Target, a MarR/EmrR-family transcriptional regulator from Caudoviricetes: MITITKPVFSDNAKKVLKHLQENQGKDETFKDIAKAVHLTDKATNCIITSSLVRKGYAVRELQPDGGTNFIRLTDEGMKVDPEITVTYTK

Starting design, a 63-residue minibinder: MIEKILEELKGMFDDDVFEELKELVLSGNVSKSEFHKVLKKWGMSEVFKEVDSVVDELKAINQ

The predicted pose of the binder on its target:
Amino acid sequence: MITITKPVFSDNAKKVLKHLQENQGKDETFKDIAKAVHLTDKATNCIITSSLVRKGYAVRELQPDGGTNFIRLTDEGMKVDPEITVTYTK
Amino acid sequence: MIEKILEELKGMFDDDVFEELKELVLSGNVSKSEFHKVLKKWGMSEVFKEVDSVVDELKAINQ
């Protein structure tokens, strides 16, 4: 029996998610988040898209100017433990 | 050098998306068109420009 345990979130995804959970209510673009967590804009936008928005943990809130998006956690994103793992047996 | 770029990609995506992009790199199918196909499959058209930057880095290695 082989048990395999993997993190659900990569190291960078954990950093971004933890930041958003600790700073709920702040108006932050992905560039603001990138600066706060010390990642490149490129990596941060990709992480937000692939790990958070795509999976239902965050949304982009388009502002009235039509060009600015603030990143917001969904209810699921507020509750999820960044350290969760998935375990399966082969 | 390729290993550094693969680590950059790994830091940018979920494991499932990363594994498909990694396969493109390792098989030599390094083009913006192929990378965009993978991104479209996963609903990630928002980040085409970011991935174009990585493809350009990969192409620079083959000079």

The site lay mainly on the target's helical residues from K42 to K55. The binder's M12, F13, M44 and V47 packed around target C46 and T49. On either side, binder E8 and E57 formed salt bridges with target K42, and binder D14 and D16 with target R54. All structures and binding effects described here were computed, and none is an experimental finding.

## Round 1: E8Y and D14Y

With E8Y and D14Y, the binder was predicted to rank far below the starting design, which remained the running best. E8, in the first helix, had paired with target K42. D14, in the following loop, had bridged to target R54 and K55 and hydrogen-bonded to S50 and S51. Tyrosine is bulky and neutral, so the lost charge pairing was a plausible cause, although the variant could not be placed reliably on the target.

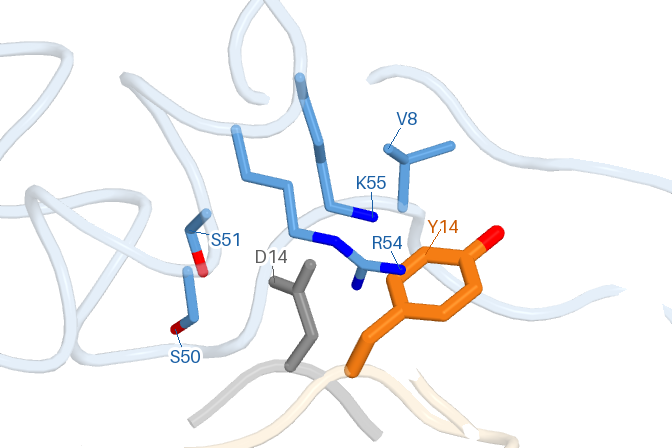
D14Y beside target S50, S51, R54 and K55, with the old side chain gray, the new one orange and target residues blue. Throughout, dashed lines are the polar contacts of just the one model drawn; a bond that most other predictions lack is treated as absent in the text.

## Round 2: V17T and W42H

V17T and W42H rendered the binder less sticky toward the target in the prediction and were discarded. V17, in the second helix, had only grazed target R54, while W42, in the third, had rested against it. The new binding mode was uncertain. Both replacements were more polar, and histidine offers an arginine less surface than tryptophan does.

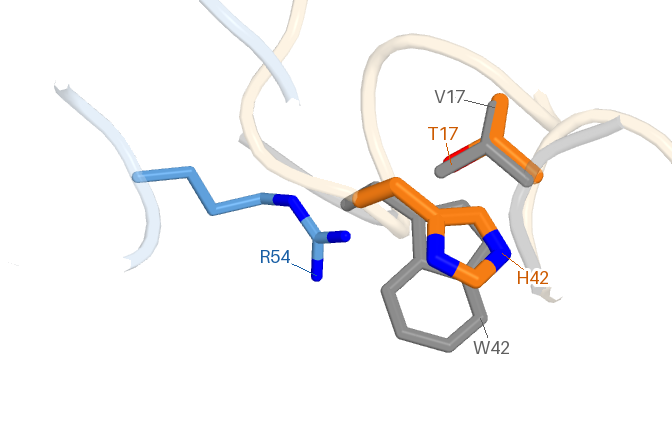
W42H and V17T near target R54, with the variant overlaid on the earlier design's pose.

## Round 3: F13I and S53Q

The F13I/S53Q variant was predicted to be affinity-lowering and was not kept. Loop residue F13 had packed against target C46, and S53, in the fourth helix, had hydrogen-bonded to target K42. No dependable complex emerged. Branched isoleucine may have fitted less well than a flat ring, but the longer glutamine could also have contributed.

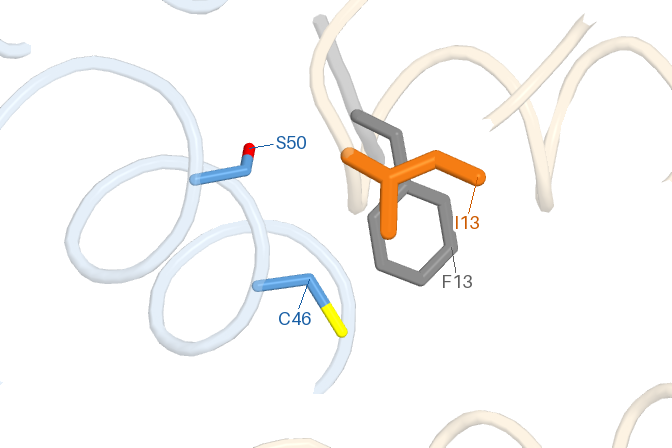
F13I near target C46 and S50, superposed on the earlier design's pose.

## Round 4: E8L and D16L

Against the running best, E8L with D16L was computed to bind much more weakly and was dropped. Leucine could replace neither the salt bridge from E8 to target K42 nor that from D16, in the second helix, to target R54. The variant's position was unresolved, but the result again suggested that these basic residues favored acidic partners.

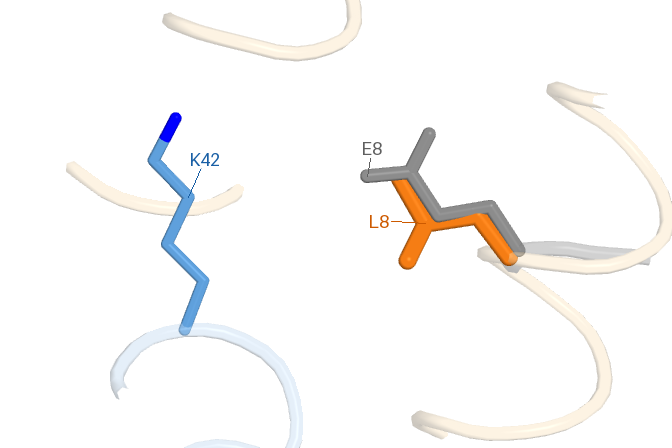
E8L beside target K42.

## Round 5: D15E and S45K

Checked in silico, D15E with S45K looked like an upgrade and became the running best. Neither position 15, in the second helix, nor position 45, in a loop, touched the target consistently before or after. Elsewhere, D14 lost its hydrogen bond to target S51, and D16 its salt bridge to target R54. The contacts therefore did not explain the gain. Glutamate generally suits a helix better than aspartate, but neither mutation was tested alone.

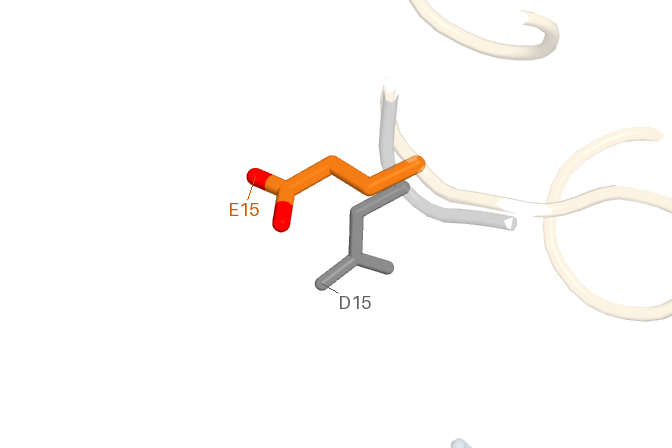
D15E, with no target residue near enough to be drawn.

## Round 6: D14N and E50D

With D14N and E50D, the binder was expected to rank well below the running best, and both were set aside. Asparagine kept the shape of D14 but removed the charge facing target R54 and K55. E50, in the fourth helix, had lain against target K42 and C46 and hydrogen-bonded to N45; aspartate kept its charge but shortened its reach. With no trustworthy pose available, either loss remained a possible cause.

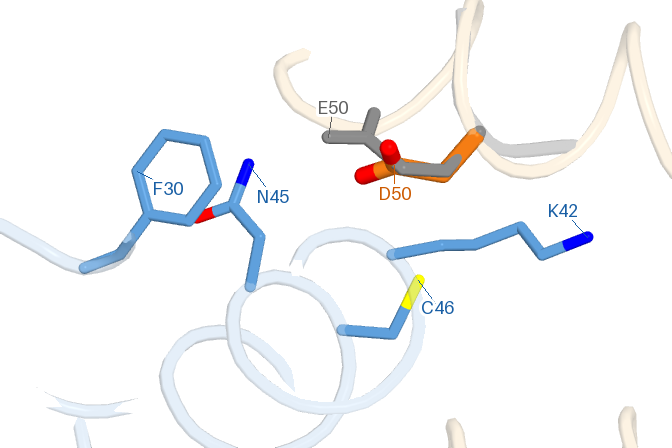
E50D near target F30, K42, N45 and C46, overlaid on the earlier design's pose.

## Round 7: E8D and E50P

E8D and E50P made the modelled binder much less sticky and were not retained. Aspartate may have been too short to preserve the salt bridge from position 8 to target K42. Proline removed the carboxylate that E50 had offered target N45, and it tends to disrupt helices. The variant had no well-defined binding mode to distinguish these explanations.

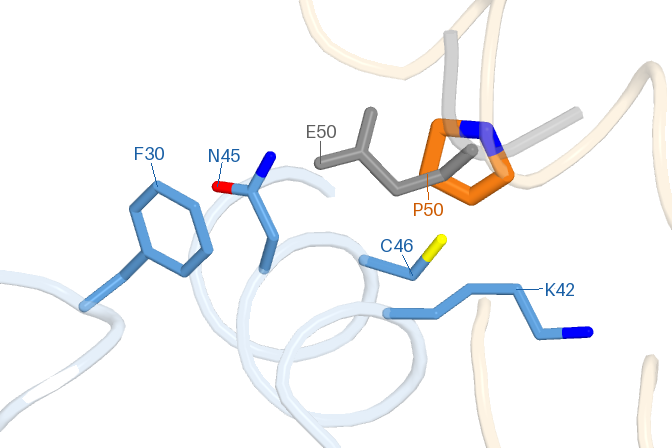
E50P near target F30, K42, N45 and C46.

## Round 8: V17A and S53Q

The V17A/S53Q variant was predicted to be roughly affinity-preserving, and the running best stood. A17 grazed target R54 as valine had. Q53 packed against target K42 in place of the serine's hydrogen bond, so that bond appeared dispensable. Tolerance of S53Q here pointed toward F13I as the liability in round 3, although the background had since changed.

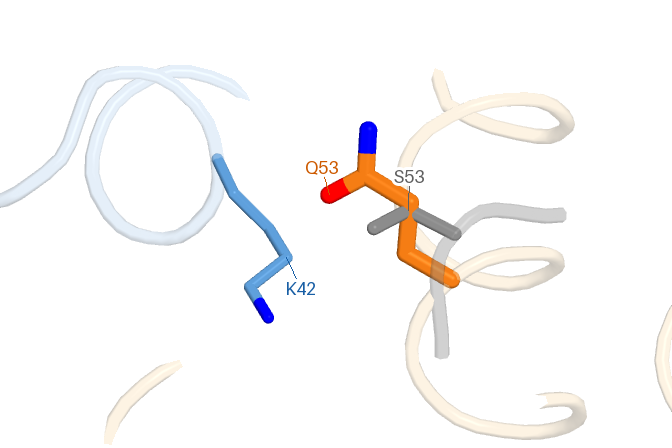
S53Q beside target K42.

## Round 9: E19L

Against the running best, E19L was computed to bind much more strongly and was carried forward. Position 19, in the second helix, made no sustained target contact as either residue, but nearby D16 regained its salt bridge with target R54. The effect was probably indirect. Leucine favors helices and removed a charge from a very acidic stretch, which may have steadied the segment presenting D14 and D16.

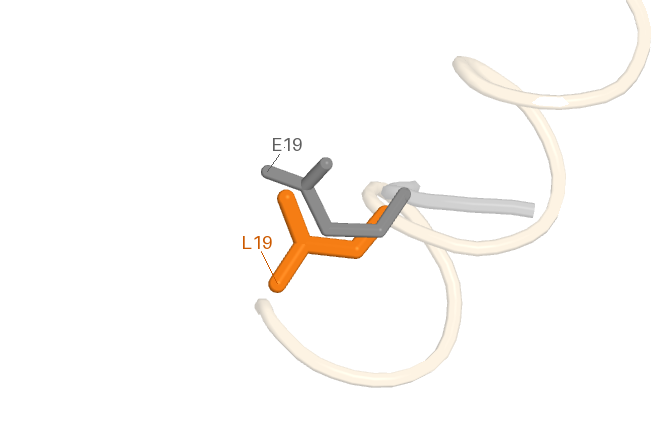
E19L, with no target residue close enough to be shown.

## Round 10: E15F and D16S

In silico, E15F with D16S looked like a downgrade and was rejected. In the running best, E15 had by now formed a salt bridge with K6, on a target strand; phenylalanine only brushed that lysine. S16 lost the pairing with target R54 and made no lasting contact, while D14 stopped packing against target S51. Weaker charge complementarity was the likely explanation.

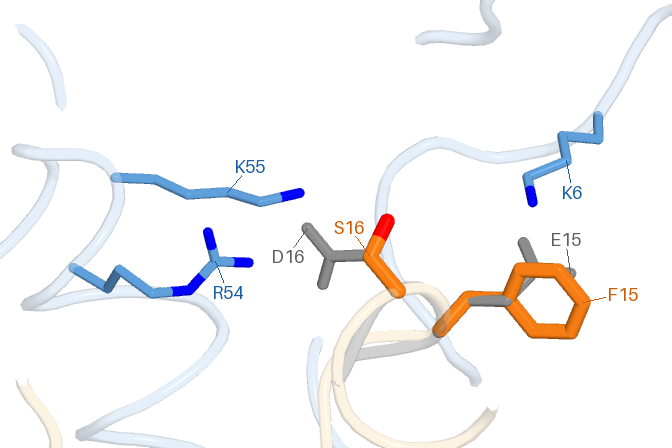
D16S and E15F near target K6, R54 and K55.

## Round 11: M44S and V47F

With M44S and V47F, the binder was predicted to rank far below the running best, which was retained. Both residues lay in the loop before the fourth helix. M44 had covered target T49, S50 and R54, and V47 had sat against N45, C46 and T49. Serine probably left a gap and phenylalanine may have crowded the target helix, but no reliable pose confirmed either effect.

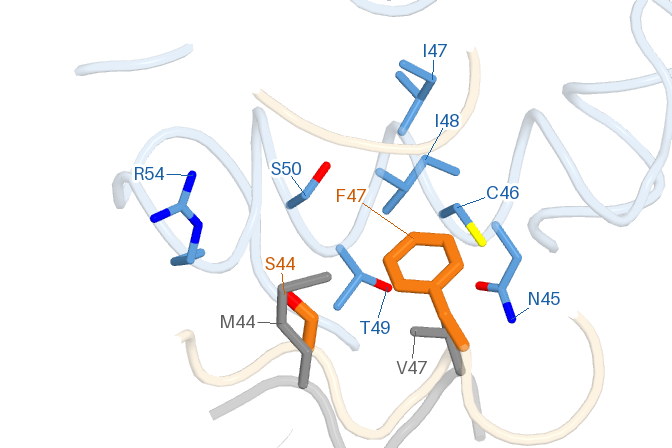
V47F and M44S near target N45, C46, T49, S50 and R54, superposed on the earlier design's pose.

## Round 12: V30D and W42F

V30D and W42F rendered the binder stickier in the prediction, and the pair entered the running best. Loop position 30 had no persistent target contact as valine or aspartate. F42 packed against target R54 as tryptophan had, and binder V54 regained its packing against target K42. A smaller ring may have let the binder settle more closely, but the gain could not be assigned to either mutation.

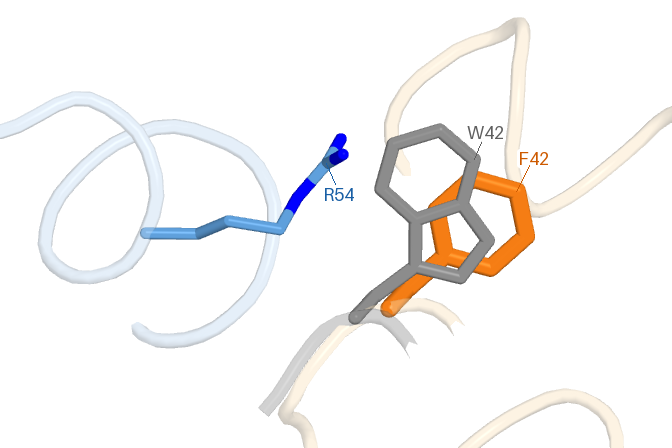
W42F beside target R54.

## Round 13: F42Y

Variant F42Y was predicted to leave affinity about the same, so F42 was kept. Tyrosine packed against target R54 just as phenylalanine had, and its hydroxyl brought no new hydrogen bond. Tryptophan, phenylalanine and tyrosine had thus all supported this contact, consistent with an arginine favoring a broad aromatic face. The smaller, more polar histidine of round 2 may have served less well.

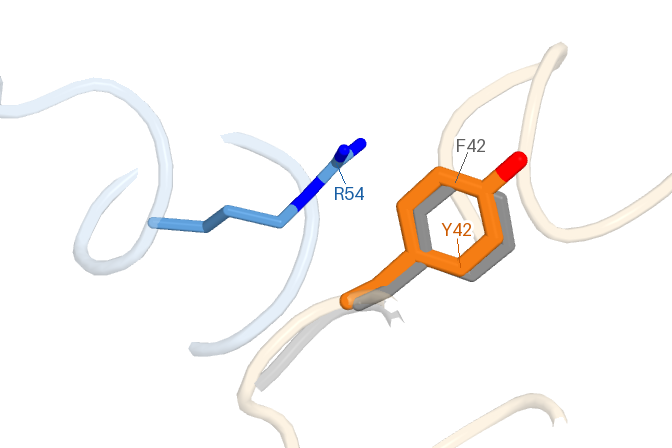
F42Y beside target R54.

## Round 14: D14I and D16E

Against the running best, D14I with D16E was computed to bind far more weakly and was discarded. Isoleucine put a branched hydrocarbon where D14 had packed against target S50 and S51 and paired with R54 and K55. E16 kept the charge that had faced target R54, on a longer side chain. The complex was poorly defined; D14I, the harsher chemical change, was the likelier cause.

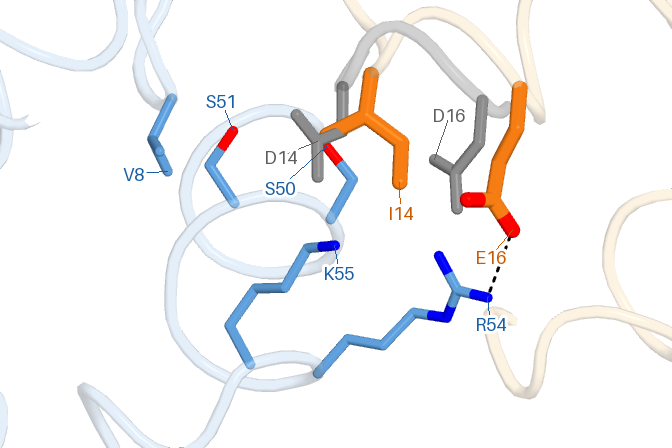
D14I and D16E near target S50, S51, R54 and K55.

## Round 15: D14N and V47F

Evaluated in silico, D14N with V47F looked like a major downgrade and was not adopted. The pair removed the charge facing target R54 and K55 and enlarged the side chain against target N45, C46 and T49. No convincing pose was obtained. Each mutation had already accompanied a large predicted loss with a different partner, which cast suspicion on both without isolating either.

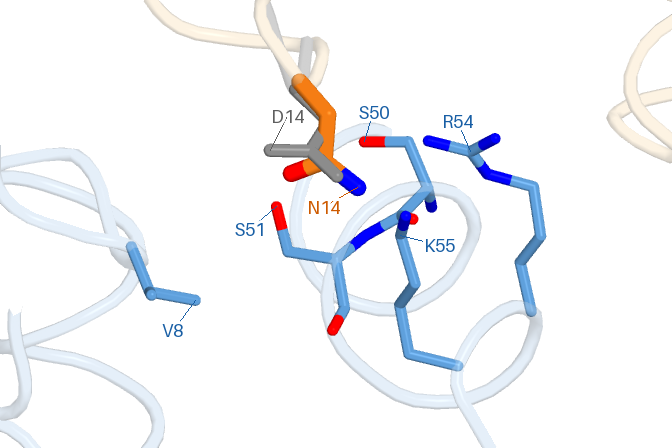
D14N near target S50, S51, R54 and K55, overlaid on the earlier design's pose.

## Round 16: D16Y and E50Q

With D16Y and E50Q, the binder was expected to rank far below the running best, which stayed unchanged. Tyrosine could not reproduce the salt bridge from D16 to target R54. Glutamine matched the length of E50 and could in principle still hydrogen-bond to target N45, but it offered no charge beside K42. The variant's placement was uncertain, and the loss of acidic groups was again a plausible cause.

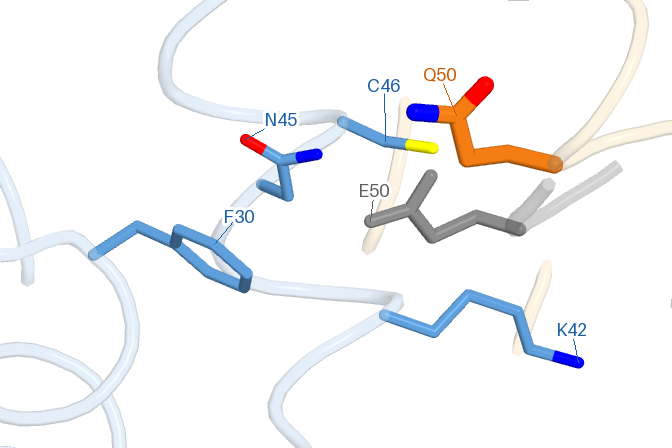
E50Q near target F30, K42, N45 and C46.

## Final design and target preferences

The best design came from round 12 and carried D15E, E19L, V30D, W42F and S45K. It was predicted to bind far better than the starting design, with a confidently modelled interface.

Final sequence: MIEKILEELKGMFDEDVFLELKELVLSGNDSKSEFHKVLKKFGMKEVFKEVDSVVDELKAINQ

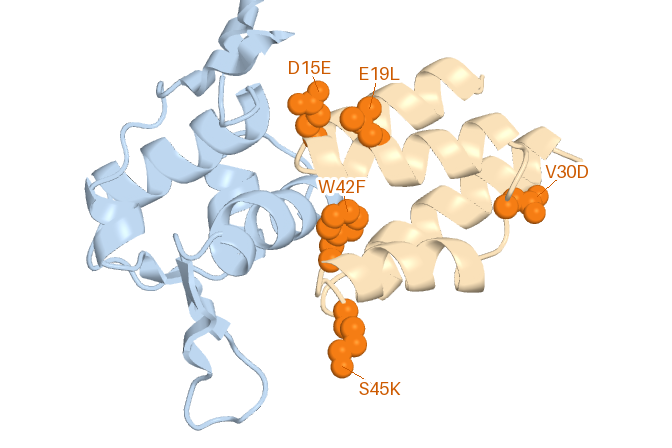
The final complex, with the target pale blue, the binder pale orange and side chains that differ from the start shown as orange spheres.

The predictions favored a closely fitted nonpolar center flanked by acidic residues. At the center, binder M12, F13, M44 and V47 covered the target helix around C46 and T49, supported by backbone hydrogen bonds from binder G11, M12 and D14 to target N12, I47 and S50. Around it, binder E8, E50 and E57 faced target K42, D14 and D16 faced the R54/K55 patch, and E15 reached K6. Phenylalanine or tyrosine at binder position 42 suited target R54. Binder positions 17 and 53 tolerated alanine and glutamine, and leucine was strongly favored over glutamate at position 19, outside the interface.

The predictions argued against replacing E8, D14, D16 or E50, even conservatively, and against branching at position 13, a small polar residue at 44 or a bulky ring at 47. These cautions all came from paired mutations, so the cost of each alone remained uncertain.